# Reading the interface of a minibinder against a Thalassospira CDI immunity protein

The starting design was a 76-residue helical minibinder that laid its third helix across a CDI immunity protein domain-containing protein from Thalassospira, with further contacts from its first helix and the following loop.

Target sequence: MYPVEAFFNRLKHEQFMVALGNFSKGLGYNPEDMTCFFPVNTVEYEGGVEQDYKYIEFWEYSSNEEVRLGFDAFMEVLTRAAEKEMNENPDAREKIQSLVLQTRQYLEGV

Starting binder: SKERERQLKIILENFPAVVEFIHKNKGLGGLEELVEEIRKKHGLSKFSVDEMMQIYLRKFKEYKKETDAILGIKLN

Structure prediction before any mutation:
């Protein structure tokens, strides 16, 4: 699904590891002209509007295309990308598995 | 915390500089370096560069959406 697939397909191994480390801490990642937004809990940030969104958003600046995924759908996409990454980079398997689990645990607490 | 709230206010006050940078460079390339400079200048130890990037880009996305809507009204 565009731009979600494009976001992950464009990541080199090192960028994927940075993105995944961020996700495990509840932060998004913004390679080049694409951004993956994680929820923000700052009411004052939007002038009193609810900031506690329970979705992950992918946005491409140049095309202004965006997709919002619920947490389960996001974890399905992330798990598939992680499986591909682990197959291509077996030495990183344990770290990737740990960070995916931490990301799931973070989202379950949101 | 009260310090984190104070630092968030500073982050948001610097949003106009972020908008100017993106318009001047016609893209997001190099923005992380600007954000790192803002972080260092103001001693914003309660936020990482990546957290600041998320805040600025989310706000910029809404700004761009509002600006595009205004221009569409003018052209119609």
């Amino acid at each position: 699904m565009y731009p979600v697939e494009a976001f992950f397909n464009r990541l080199k191994h090192e960028q994927f590891m940075v993105a995944l480390g961020n996700f495990s801490k509840g932060l998004g990642y913004n390679p080049e002209d694409m951004t993956c937004f994680f929820p923000v809990n700052t009411v004052e940030y939007e002038g009193g509007v609810e900031q506690d969104y329970k979705y992950i958003e992918f946005w491409e600046y140049s095309s202004n295309e965006e997709v919002r995924l619920g947490f389960d759908a996001f974890m399905e996409v992330l798990t598939r990308a992680a499986e591909k990454e682990m197959n291509e980079n077996p030495d990183a398997r344990e770290k990737i598995q740990s960070l995916v689990l931490q990301t799931r645990q973070y989202l379950e607490g949101v | 915390s009260k310090e984190r709230e104070r630092q968030l206010k500073i982050i948001l006050e610097n949003f106009p500089a972020v908008v100017e940078f993106i318009h001047k460079n016609k893209g997001l390339g190099g923005l992380e370096e600007l954000v790192e400079e803002i972080r260092k200048k103001h001693g914003l130890s309660k936020f990482s560069v990546d957290e600041m990037m998320q805040i600025y880009l989310r706000k910029f996305k809404e700004y761009k959406k509002e600006t595009d809507a205004i221009l569409g009204i003018k052209l119609n």

Helix 3 ran from the target's N22 and L27, over the strand carrying F37, to W59 and Y61, where the binder's I22 and L28 also rested. Every structure and outcome here reflects a computational model's judgment of the interface, with nothing measured at the bench. Each variant was built on, and compared with, the best design so far, called the incumbent.

## Helix 3 and the surface around target F37

The first substitution, K59W, replaced a helix 3 lysine that had no lasting contact with the target. Predicted binding was essentially unchanged. The tryptophan found no steady partner either, which probably explains why its large ring added nothing. Elsewhere, binder R4 gained a salt bridge to target E44 and binder L57 reached target T35, but the starting design remained the incumbent.

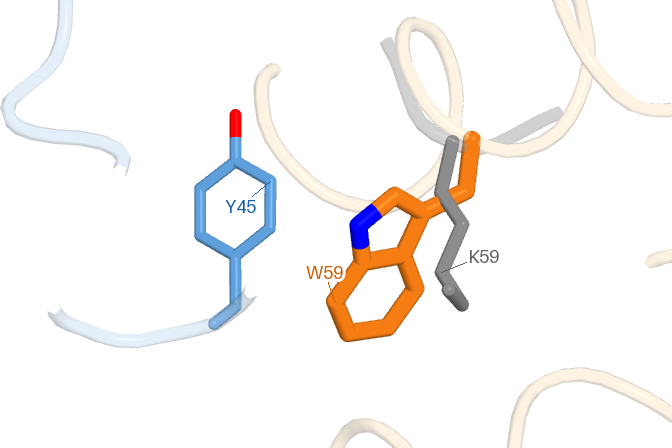
K59W is shown near target Y45, with the old side chain in gray, the new one in orange and the target in blue. Each close-up shows one of several predicted models, with close polar atoms joined by dashes; the description keeps to bonds found in a majority of the models.

L57S put a small polar side chain where a helix 3 leucine had lain against target N30 and F37. The prediction hardly moved, and the substitution was not kept. Serine still touched F37 and hydrogen-bonded to N30, while the backbone of binder L28 gained a bond to target D33. The new polar contacts may have offset the lost hydrophobic surface.

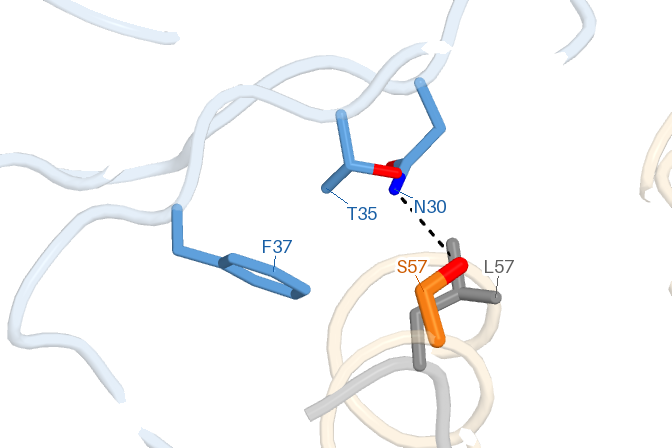
L57S is shown with target N30, T35 and F37.

The next variant combined Q54F and K61R. Binder Q54 had hydrogen-bonded to the target backbone at G28, C36 and F38 and leaned on G28 and F37. Binder K61 had formed salt bridges with target E57 and E66, lying against W59 and near the like-charged R68. Together, the substitutions were predicted to diminish binding sharply.

Arginine preserved the salt bridges. Phenylalanine contacted target G28, Y29, T35 and F37 but made none of the backbone bonds, and the binder's I55 and R58 lost touch with target Y45 and V40, respectively. Losing the glutamine amide seemed the likelier cause, although neither substitution was tested alone.

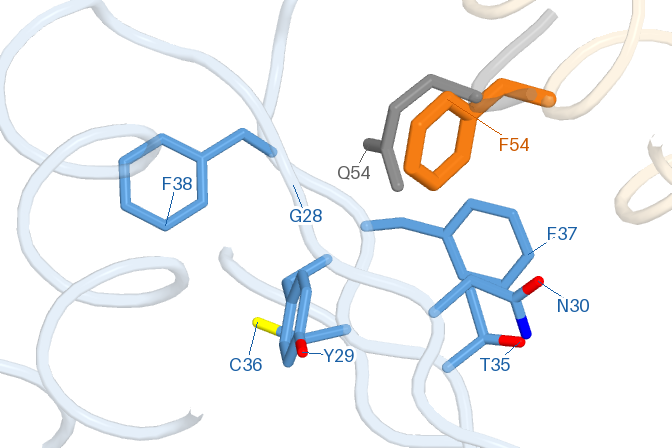
Q54F is shown among target G28, Y29, T35, C36, F37 and F38.

Q54E alone kept the shape of that backbone-binding glutamine while exchanging its amide for a carboxylate. This was predicted to diminish binding. Glutamate retained the bond to target G28 and the contact with F37, but lost the bonds to C36 and F38. An amide can both donate and accept hydrogen bonds, whereas a carboxylate only accepts and is costly to bury, so the site probably suited a neutral side chain with a donor.

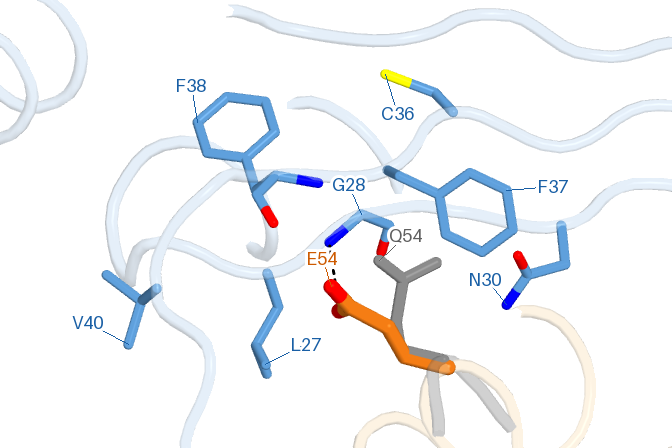
Q54E is shown with target G28, C36, F37 and F38.

Farther along helix 3, K64V shortened a lysine that had rested on target Y61. Modelled binding stayed level, and the incumbent was retained. Valine made no consistent target contact, while binder L57 picked up target T35. The lysine's contact at this edge apparently mattered little.

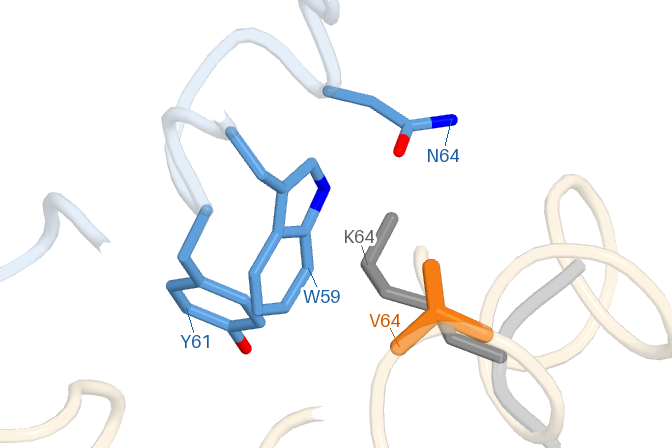
K64V is shown beside target W59, Y61 and N64.

H23K, at a helix 1 position with no steady target partner, was then paired with Q54E at the backbone-binding glutamine. The pair was predicted to diminish binding greatly. K23 did not engage the target, and E54 kept only its contact with target F37, with no backbone bonds left. The drop exceeded that of Q54E alone, suggesting an added cost from H23K, though the contacts at position 23 did not explain it.

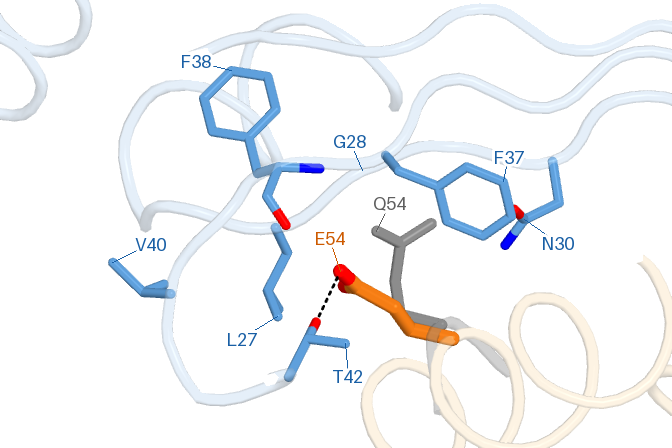
Q54E, in the variant also carrying H23K, is shown with target G28, N30, F37 and F38.

Binder R58 had lain across target F37 and V40 and hydrogen-bonded to the backbone of F38. Its substitution, R58L, was predicted to diminish binding. Leucine touched target F37 and E46 but gave up V40 and the backbone bond. Arginine probably suited this spot because it offered both a long stem for packing and a polar tip.

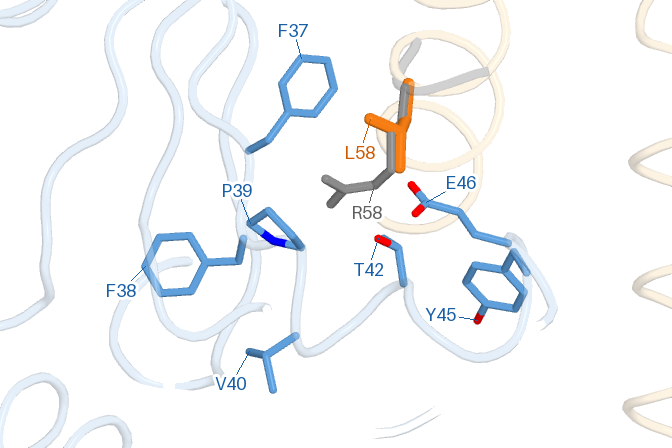
R58L is shown with target F37, F38, V40 and E46.

Q54N and R58Y together altered both binder residues that had bonded to the backbone of target F38. The model predicted severely diminished binding. It could not place this binder reliably, so no new contacts could be read. A shorter amide may have fallen short of the backbone, and a rigid ring may have fitted poorly in place of arginine, but their effects could not be separated.

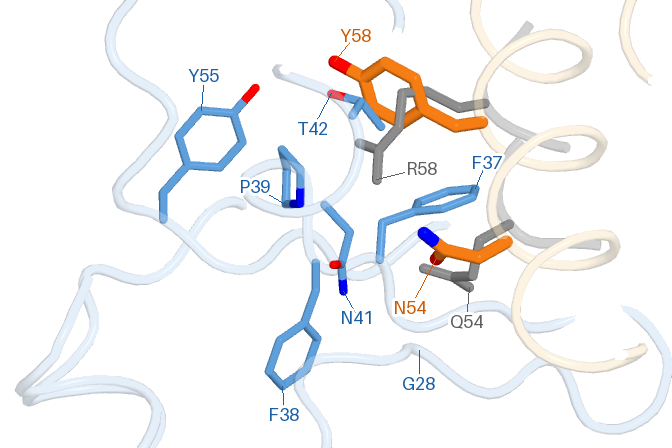
Q54N and R58Y are shown with target G28, F37, F38 and neighbouring residues.

## The binder loop beside target D33

L28E introduced a charge at the loop leucine that had nestled against target D33 and Y61. Binding was predicted to diminish. The glutamate held no stable contact with the target, plausibly because D33 repelled it and it offered less hydrophobic surface to the tyrosine ring.

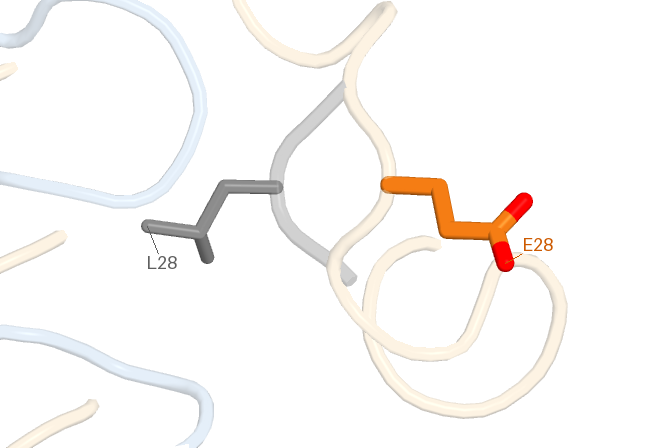
L28E is shown with the old binder laid onto the new pose and no target residue near enough to draw.

G27F and I70L came next. The binder's loop glycine had only grazed target Y61, and I70, late in helix 3, had no regular target contact. This variant was predicted to boost binding and became the incumbent, carrying both substitutions forward.

F27 settled against target E32 and D33, the backbone of binder L28 bonded to D33, and binder L57 reached target T35. L70 remained out of contact. The added surface at the loop made G27F the more plausible contributor, although an indirect effect of I70L could not be excluded.

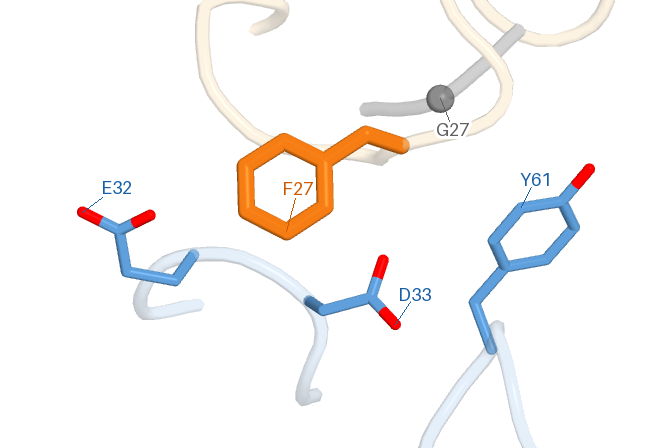
G27F is shown with target E32, D33 and Y61.

## Helix 3 near target W59 and Y61

In the new incumbent, binder F60 lay against target W59 and Y61, while binder F47 sat in a loop without a steady target partner. Combining F47V with F60P was predicted to diminish binding drastically. No dependable binding arrangement emerged. Proline removed an aromatic ring and probably disrupted helix 3, since it lacks the backbone NH used in helical hydrogen bonds; F47V may also have disturbed the binder's fold.

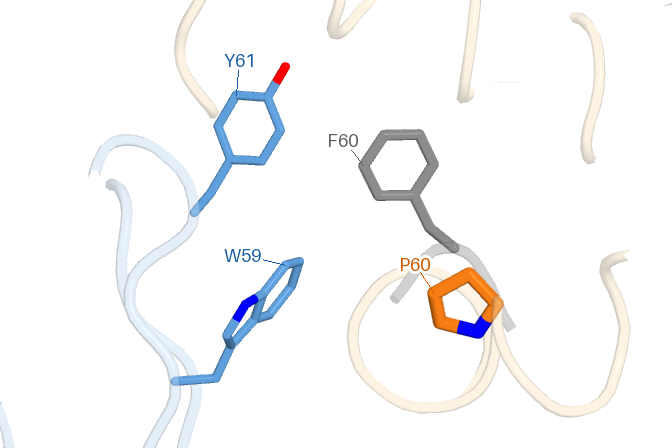
F60P is shown with target W59 and Y61, the variant laid onto the earlier design's pose.

E62K reversed the charge of a helix 3 residue that had no persistent contact with the target. It was predicted to boost binding, and joined G27F and I70L in the incumbent. The lysine made no steady contact either, and binder Q54 lost its bond to target F38, so direct contacts did not explain the gain. One possibility was a better long-range charge match to this acidic part of the target.

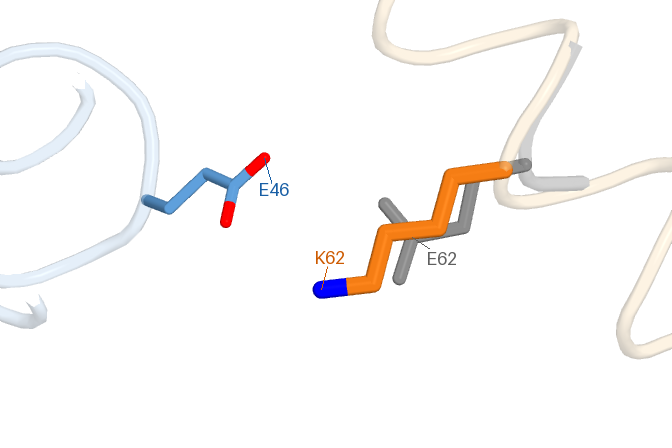
E62K is shown with target E46.

F60D exchanged the binder ring resting on target W59 and Y61 for a short acid. On its own, this was enough to diminish predicted binding steeply. The model no longer settled on a trustworthy placement. Aspartate is a poor partner for aromatic faces and a weak helix former, so, as with proline, both packing and helix stability may have suffered.

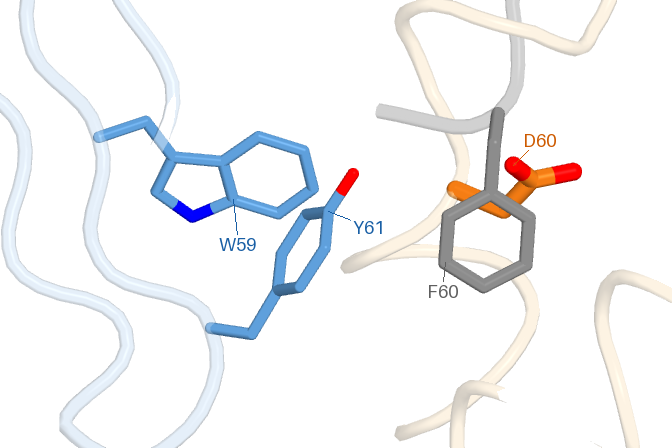
F60D is shown beside target W59 and Y61.

## The loop and helix 3 around target N30

L28R was paired with M53L. Binder L28 had contacted target D33 and Y61, with its backbone bonded to D33, and M53 on helix 3 had leaned on target N30. The combination was predicted to diminish binding heavily. R28 had no steady partner, L53 only brushed N30, and binder I22 lost target Y61, although binder F27 now reached that ring. M53L's share was unknown, but together with L28E the result suggested that position 28 suited a hydrophobic side chain better than either charge.

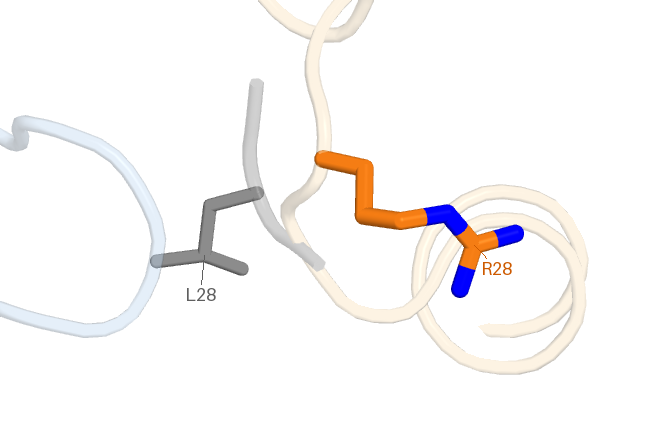
L28R is shown with the old binder superposed on the new pose and no target residue within drawing range.

F27G with Q54E removed the binder ring lying on target D33 and changed the glutamine, which by now bonded to target N30 and the backbone of G28 and C36 while touching L27, G28 and F37. Predicted binding was much diminished. The glycine merely skimmed target D33 and Y61, and E54 bonded to the backbone of G28 and F38 but lacked the glutamine's packing and its bonds to C36 and N30. Both substitutions may have contributed. Glutamate missed C36 every time it was tried, consistent with a need for a donor there.

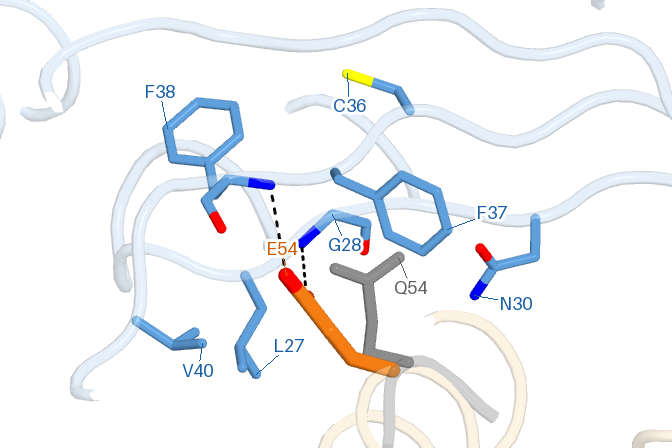
Q54E, in the variant also carrying F27G, is shown with target G28, N30, C36, F37 and F38.

F27Q and L28V changed adjacent loop residues that had both rested on target D33, with L28 also bonding to it and touching Y61. They were predicted to diminish binding by a wide margin. Q27 made only glancing contacts, whereas V28 touched target D33, W59 and Y61 and formed backbone bonds to N30 and E32. Meanwhile, binder D50, E51 and M53 lost their respective contacts with target N22, L27 and N30. The loop may have gained its new grip by pulling the start of helix 3 away, though neither substitution could be singled out.

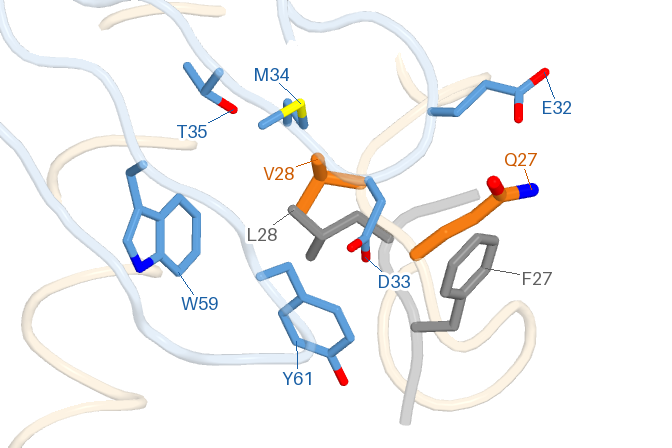
F27Q and L28V are shown with target E32, D33, W59 and Y61.

## The interface as a whole

The best design overall carried G27F, I70L and E62K. It was predicted to bind better than the starting design, and its interface was modelled with confidence.

Final binder: SKERERQLKIILENFPAVVEFIHKNKFLGGLEELVEEIRKKHGLSKFSVDEMMQIYLRKFKKYKKETDALLGIKLN

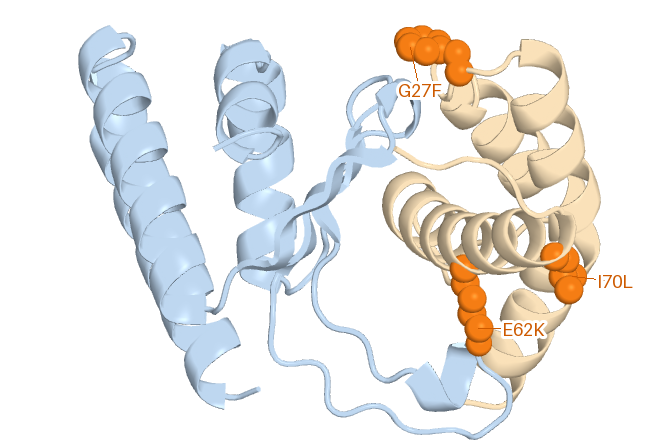
The final complex is shown with the target in pale blue, the binder in pale orange and the side chains that differ from the start as orange spheres.

Along helix 3, the predictions favored glutamine at binder position 54 to bond with the target backbone at G28 and C36, arginine at 58 to cover target F37 and V40 and reach the F38 backbone, and phenylalanine at 60 against target W59 and Y61. Binder K61 kept its salt bridges to target E57 and E66, though its value was never isolated. Lysine was preferred over glutamate at binder position 62, while serine at 57, tryptophan at 59 and valine at 64 made little difference.

In the binder loop, the predictions favored leucine at 28 against target D33 and Y61, and probably phenylalanine at 27. They argued against charge at 28, an acid at 54 or 60, leucine at 58 and, less directly, proline within helix 3 or new loop contacts gained at the expense of that helix's seating.